# Mutating a nanobody against an SseB N-terminal domain-containing protein

The target was an SseB protein N-terminal domain-containing protein, possibly a single domain of it.

Target sequence: MFKKLKQKSLQKQTERNIRQRDASQVNEPLTKLGLLVDESEFQDFEELYDFSMLLGIQRKDVKVFSFLPTKQKLPSLRQNQIYHKDFTWKGEIHNQNAREFLEMPFDVLIGYYKGSHEFLDLMVSASKAKFKVGVARADPRFYDLIIEIEPEEISAFKTELKKYLKILKKIS

Starting nanobody (VHH), numbered sequentially rather than by an antibody scheme: EVQLVESGGGLVQPGRSLTLSCAASGFTFSDYVMGWYRQAPGKQRELVAAIGNRVILIADSVKGRFTISRDNAKNSIYLQMNSLRPEDTALYYCAAALDGLNFQYWGQGTQVTVSS

Predicted starting complex, target first:
């Protein structure tokens, strides 16, 4: 019962964020890359930071933020982690590091999680990123580009991502 | 012979909806990336949406309002256009590319006019 109310509230906030998105800068070239991941699906963060080499940007310009699928009441979170209790009943995000991540004007943000995820969908929708990329079964309302490849197939994803970012003139 | 035939254009009031269709023939449809482009008077042709086996691309100016879909059994793509605005007025083209967005086949276009 309370889980359903929270889920509905998060969905309403996600829909508000979609309507309010400023997309005037979607054509900017890639320098700063953000990634949002679900730790239940993908844990090889070095592969994510290695996008810097693939895409010709500096490693320090790649930021990764993850959702931790823990049921612990008071977990010790890393600076780049969020969990379900950081989202309020009104759909607000009470995690300062997450709010700072979402305010960063990434040139590209990748929602690196398959299908729907009530918390990560909200974060993608709230991000100030200029261009948003999804993976397999991503909701097209949140994303400018969807590459229908499972997160587990990261080499195939990297190949298609580089191809389309080059075609879109975000990288050379 | 490759053919791309658009249909479904017309004159509509702002806030209304249209569905564009593109029927394709003369190539193995499932191998191609299909796209919708539009060109307004005095403007450059712009990509509206594209759909392939592994890719969906949606232009920012129509996201949330337009949906691209594909039916491989009918060799067709569709563009569902909701909440139409006067700035959506354009000639809409269907296009096909074997790889990426290097569109080599084009339809003749169907006119969409959004006006009071």

All structures and effects on binding described here were computed by a prediction model, not measured at the bench.

## 1. R54->S + D99->L

R54->S + D99->L was predicted to impair binding severely. In the starting design, the first template, R54 in CDR2 made a backbone hydrogen bond with target E148 and lay against target I149, while D99 in CDR3 only grazed target K163. The variant could not be placed reliably, so neither mutation could be singled out. Both were dropped.

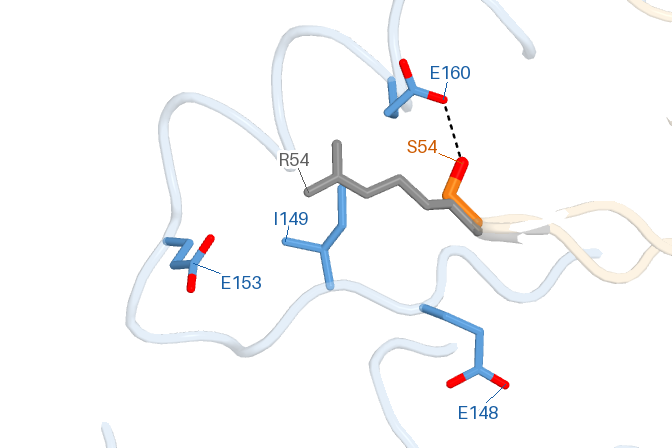
R54->S near target E148, I149, E153 and E160, with the old side chain gray, the new one orange and target residues blue. Here and below, any dashes link polar atoms that lie close in one sampled model; the description keeps to bonds found in a majority of the models.

## 2. I56->M + G100->S

Predicted affinity rose with I56->M + G100->S. M56 kept the backbone hydrogen bond to target I146 and added packing against target P140 and I146, while S100 merely brushed target I167. Methionine's longer, flexible side chain plausibly reached surface that isoleucine could not, although the mutations were not separated. This variant became the template.

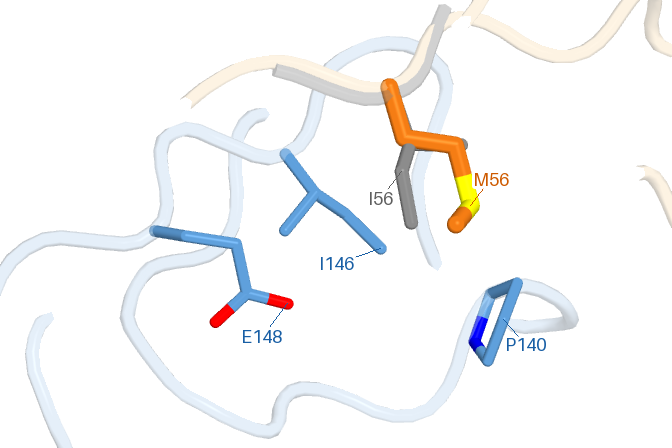
I56->M beside target P140, I146 and E148.

## 3. R54->F + L57->Y

R54->F + L57->Y was predicted to be very damaging. The template's L57 rested against target L145 and L168, and its R54 against target I149. No dependable binding mode emerged for the variant. Tyrosine may have been too bulky for that aliphatic patch, or losing arginine may have been enough. The template stayed.

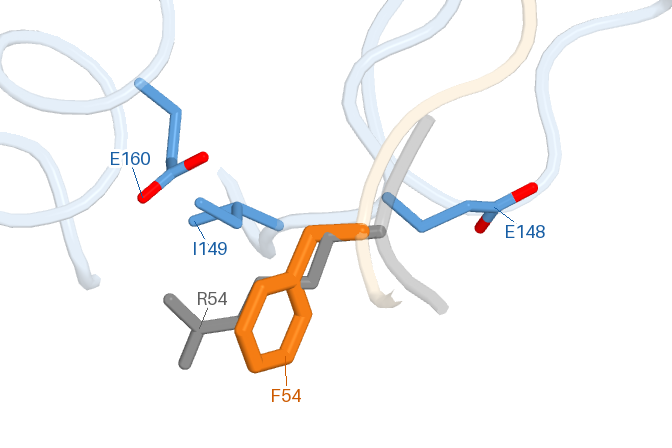
R54->F with target E148, I149 and E160.

## 4. M56->I + D99->G

With M56->I + D99->G, predicted affinity fell sharply. I56 retained the backbone bond to target I146 but gave up methionine's packing. D99, which in this template formed a salt bridge with target K163, became a glycine that scarcely reached target I167. Either loss could have mattered, and neither mutation was kept.

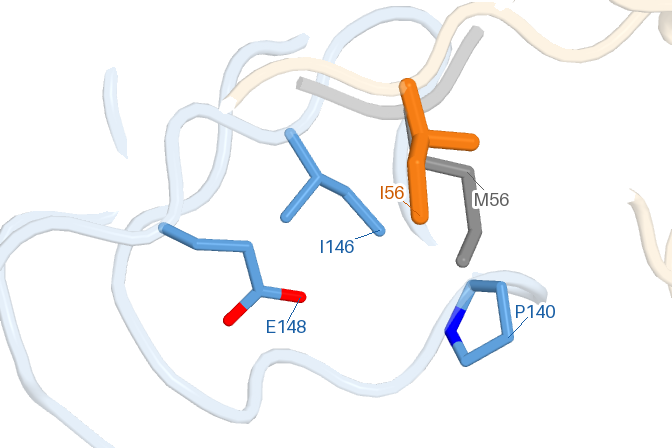
M56->I next to target P140, I146 and E148.

## 5. L57->E + S100->T

L57->E + S100->T was predicted to diminish binding greatly. The variant had no trustworthy placement, leaving only the old contacts as a guide. Binder S100 had hardly touched the target, whereas L57 met target L145 and L168. A carboxylate against those leucines seemed the likelier problem, since burying an unpaired charge is costly. The pair was discarded.

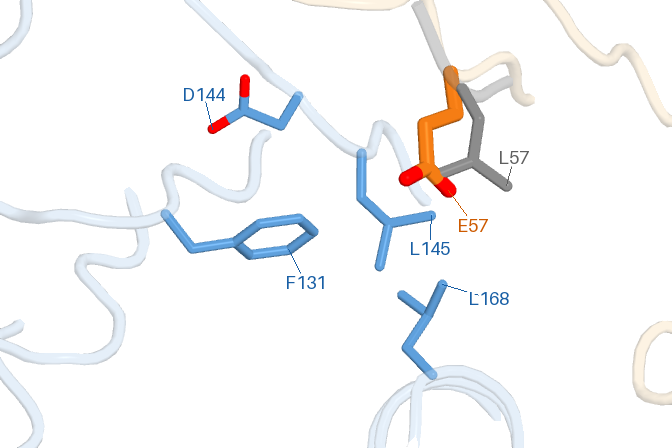
L57->E, laid onto the template's pose, with target F131, D144, L145 and L168.

## 6. S30->I + I58->Y

S30->I + I58->Y was predicted to be advantageous. Binder position 30, in CDR1, had no lasting target contact before or after. Y58 kept the backbone hydrogen bond to target D144 but lost isoleucine's packing against target P140.

The gains appeared elsewhere in CDR2: R54 added a hydrogen bond to the backbone of target E148, V55 reached target I147, and M56 met target E148. The segment may have settled differently, though the mutated residues' own contacts did not explain the result. Both mutations entered the template.

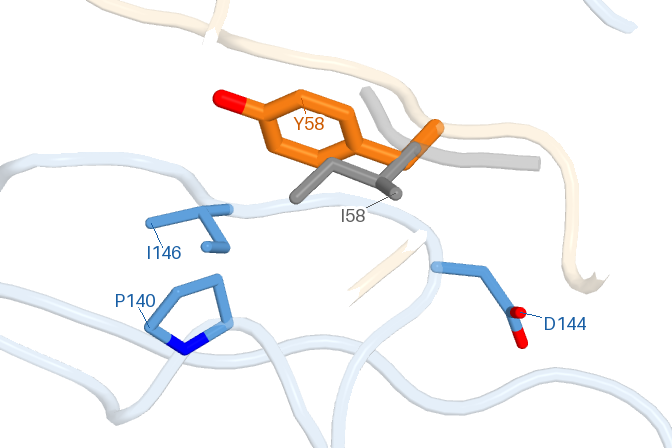
I58->Y alongside target P140, D144 and I146.

## 7. R54->I + M56->R

The pair R54->I + M56->R was predicted to be very harmful. I54 touched target I149 and E160 and kept the backbone pairing with target E148, but lost arginine's additional hydrogen bond. R56 traded packing against target I146 and E148 for a salt bridge with that glutamate. The new charge pair apparently could not repay the losses, and the template was unchanged.

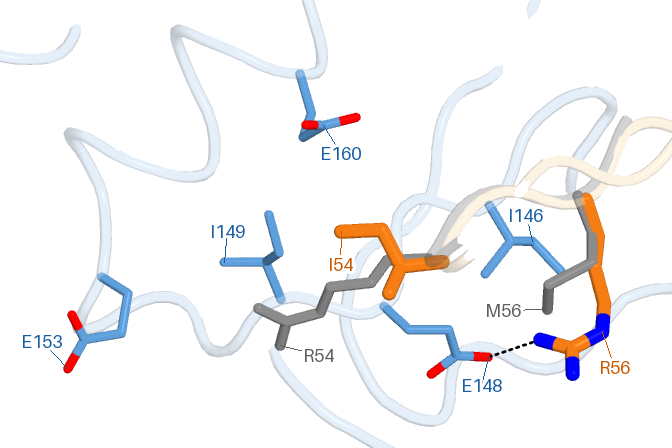
R54->I + M56->R among target I146, E148, I149, E153 and E160.

## 8. M56->L + Y58->I

Predicted affinity fell with M56->L + Y58->I. Both new side chains contacted target P140, and L56 also lay against target I146. Binder K63 gained a hydrogen bond to the backbone of target Y143, and binder L101 reached target Y164. However, R54 lost its additional hydrogen bond, and V55 came away from target L145 and I147. Those CDR2 losses may have outweighed the gains, and the template kept M56 and Y58.

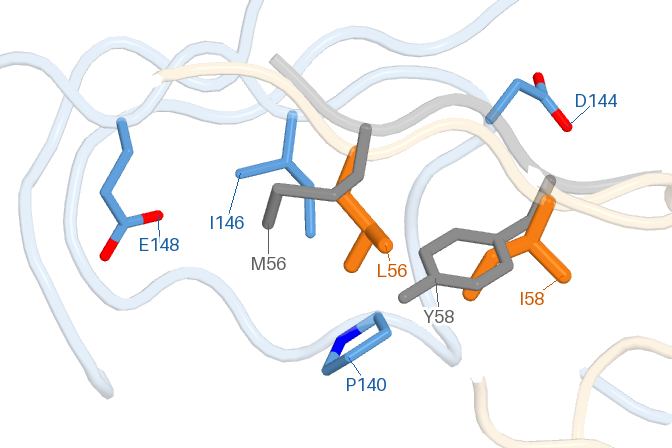
M56->L + Y58->I near target P140, D144, I146 and E148.

## 9. V55->Q + L57->W

V55->Q + L57->W was predicted to impair binding badly. In the template, V55 nestled among target L145, I147 and Y164, and L57 touched target F131 and L145. The variant yielded no convincing complex. A polar amide and a large indole could each have disrupted this hydrophobic fit, and neither was carried forward.

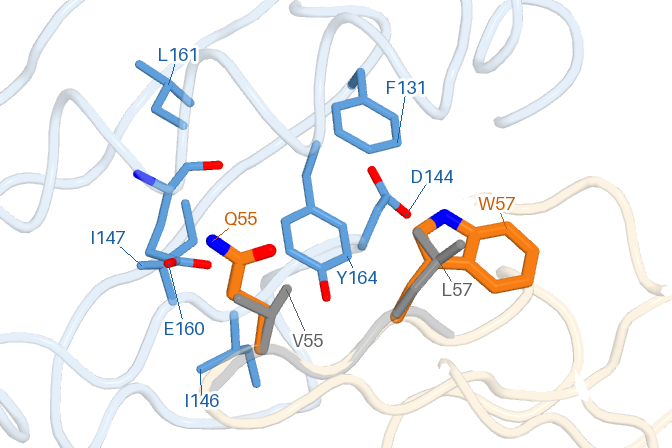
V55->Q + L57->W, superimposed on the template's pose, with target F131, D144, I146, I147, E160, L161 and Y164.

## 10. M56->I + S100->G

M56->I + S100->G, which reversed step 2, was predicted to be highly damaging. I56 held only its backbone bond to target I146, and G100 skimmed target K163, Y164 and I167. Neighboring binder residues suffered too: R54 lost its additional hydrogen bond, V55 left target I147, and L57 left target F131. This suggested that M56, S100 or both helped seat CDR2, and both stayed.

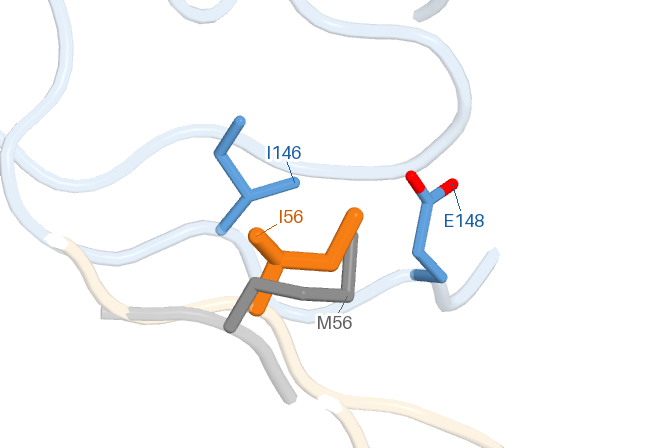
M56->I beside target I146 and E148.

## 11. L57->D + Y58->L

Predicted affinity fell steeply with L57->D + Y58->L. Binder L57 had covered target F131 and L145, and Y58 had paired with the backbone of target D144. The variant's position was too uncertain for reading new contacts. As in step 5, an acid facing hydrophobic surface was a reasonable suspect, though again it was not tried alone. The template stood.

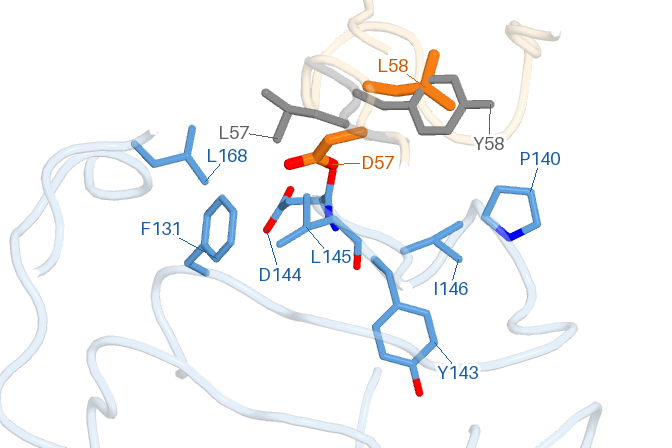
L57->D + Y58->L, overlaid on the template's pose, with target F131, P140, Y143, D144, L145, I146 and L168.

## 12. R54->N + L101->W

R54->N + L101->W was predicted to diminish binding drastically. The mutations replaced the arginine bonded to target E148 and the CDR3 leucine resting on target I167, and no reliable arrangement was found. Asparagine may have lacked arginine's reach or charge, and tryptophan may have crowded the target helix. Both were rejected.

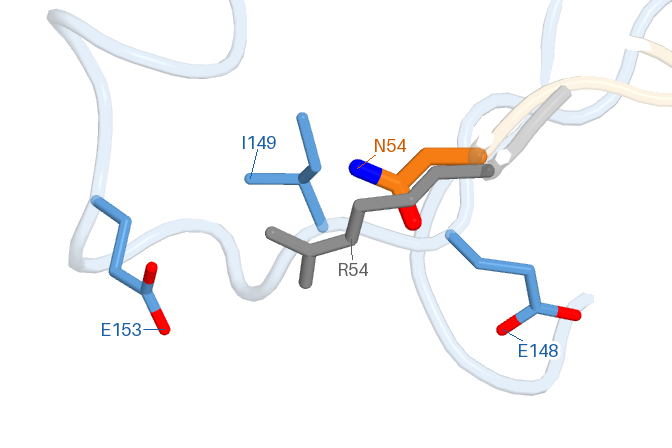
R54->N, placed on the template's pose, near target E148, I149 and E153.

## 13. D99->E + L101->I

D99->E + L101->I was predicted to be tolerated, with essentially no change in binding. E99 still lay against target K163 but no longer formed the salt bridge, while I101 kept target I167 and added target L168. The loss and gain may have cancelled, or both conservative swaps may have mattered little. With no clear benefit, the template retained D99 and L101.

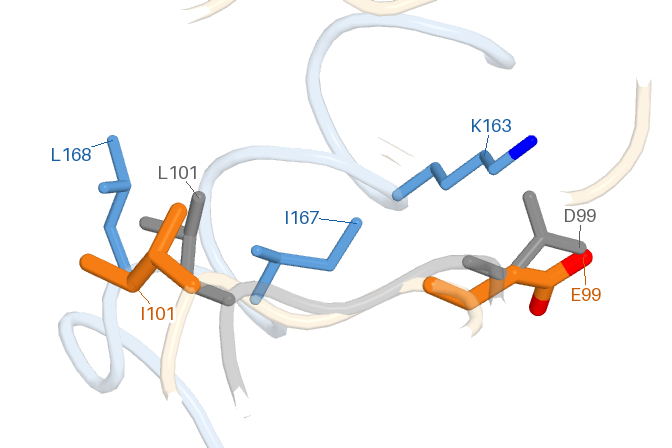
D99->E + L101->I facing target K163, I167 and L168.

## 14. V33->T + R54->I

V33->T + R54->I was predicted to be strongly harmful. T33 in CDR1 grazed target Y164, just as valine had. I54 behaved as in step 7, touching target I149 and E160 but lacking the additional hydrogen bond to target E148. The repeat suggested that arginine suited this acidic neighborhood, although a cost from threonine could not be excluded. Neither mutation was adopted.

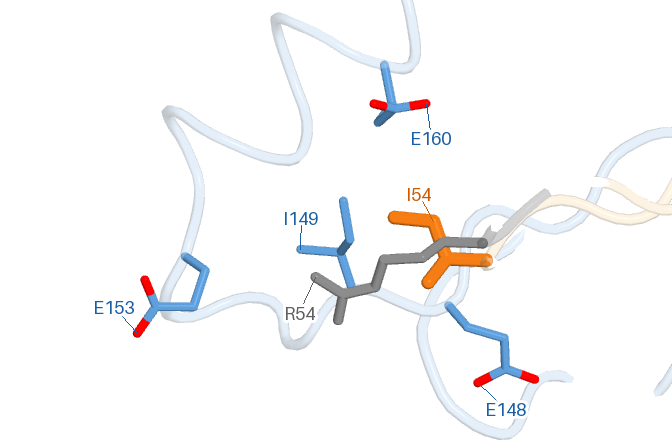
R54->I with target E148, I149, E153 and E160.

## 15. V55->W + L57->I

With V55->W + L57->I, predicted affinity fell a long way. W55 contacted the same target residues as valine, namely L145, I147 and Y164. I57 kept target L145 but exchanged target F131 for Y164. These contacts did not account for so large a drop, though excess bulk or altered branching might have spoiled the fit. V55 and L57 remained in the template.

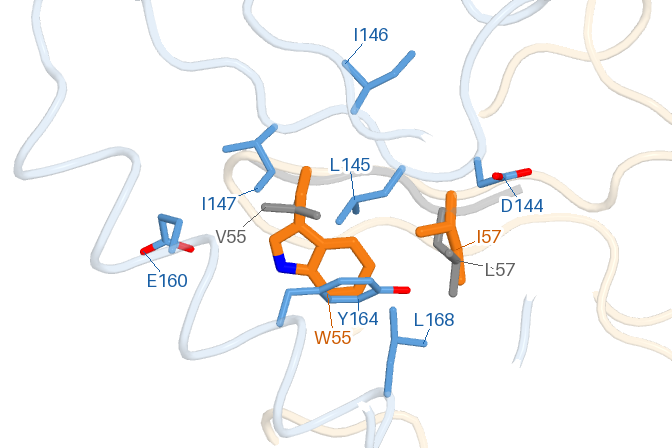
V55->W + L57->I among target D144, L145, I146, I147, E160, Y164 and L168.

## 16. M56->R + D99->Q

M56->R + D99->Q was predicted to impair binding heavily. R56 again formed a salt bridge with target E148 at the expense of methionine's packing. Neutral Q99 lost the salt bridge to target K163 and only brushed that lysine and target I167. As in step 7, the new charge pair seemed inadequate compensation, and the template was retained.

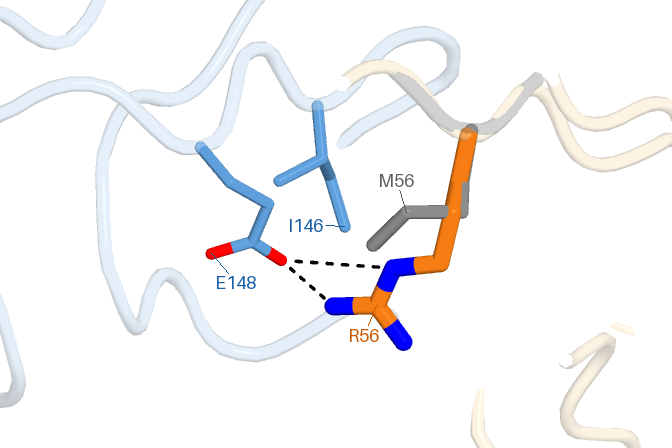
M56->R next to target I146 and E148.

## 17. V33->I + N102->D

V33->I + N102->D was predicted to boost binding. Where V33 had scarcely reached target Y164, the slightly longer I33 packed against target Y164 and I167. In CDR3, N102 had lacked a stable partner, whereas D102 formed a salt bridge with target K169. Either or both could have supplied the gain, and the pair was carried forward.

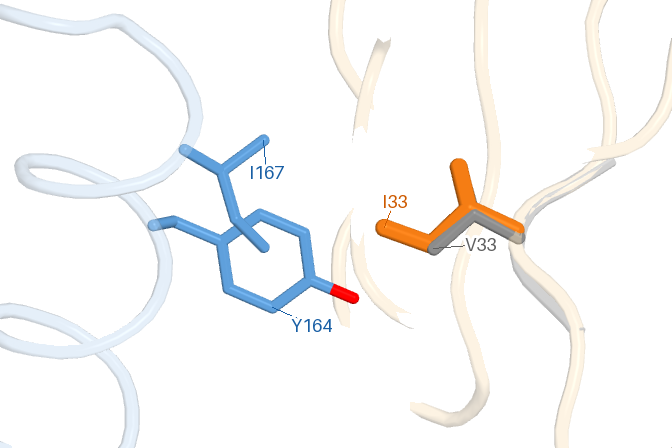
V33->I beside target Y164 and I167.

## The resulting design and what the predictions favored

The design from step 17 was the best overall and was predicted to bind far better than the start. It carried S30->I + V33->I + I56->M + I58->Y + G100->S + N102->D.

Final sequence: EVQLVESGGGLVQPGRSLTLSCAASGFTFIDYIMGWYRQAPGKQRELVAAIGNRVMLYADSVKGRFTISRDNAKNSIYLQMNSLRPEDTALYYCAAALDSLDFQYWGQGTQVTVSS

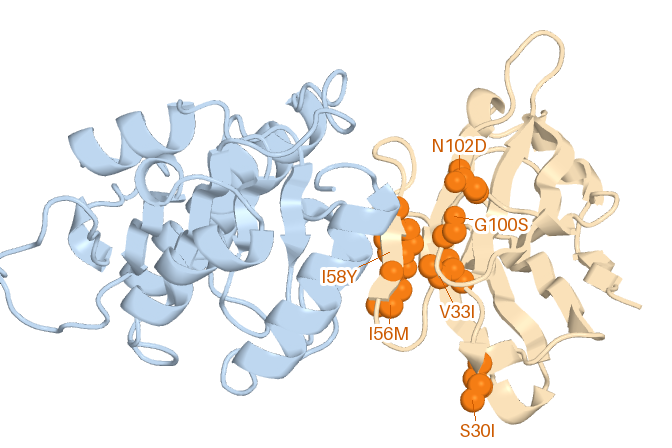
The final complex, with the target pale blue, the binder pale orange and side chains that differ from the start as orange spheres.

Because every step combined mutations, preferences at individual positions remained inferences. The modelled interface centered on CDR2, where R54, M56 and Y58 made backbone hydrogen bonds with target E148, I146 and D144, respectively. The predictions favored arginine at 54 near the target's acids, flexible, nonpolar methionine at 56, and tyrosine at 58, which arrived together with I30. Between them, they favored modest aliphatic side chains: V55 against target L145, I147 and Y164, and L57 against target F131, L145 and L168.

Around that core, the predictions favored aliphatic residues at binder positions 33 and 101 against the target helix bearing Y164, I167 and L168, and acids at binder positions 99 and 102 near target K163 and K169. Framework D60 and K63 formed salt bridges with target R21 and D144 but were never varied.

The predictions disfavored variants that replaced binder R54, put isoleucine, leucine or arginine at 56, brought polarity or aromatic bulk to 55 or 57, or removed the acid at 99.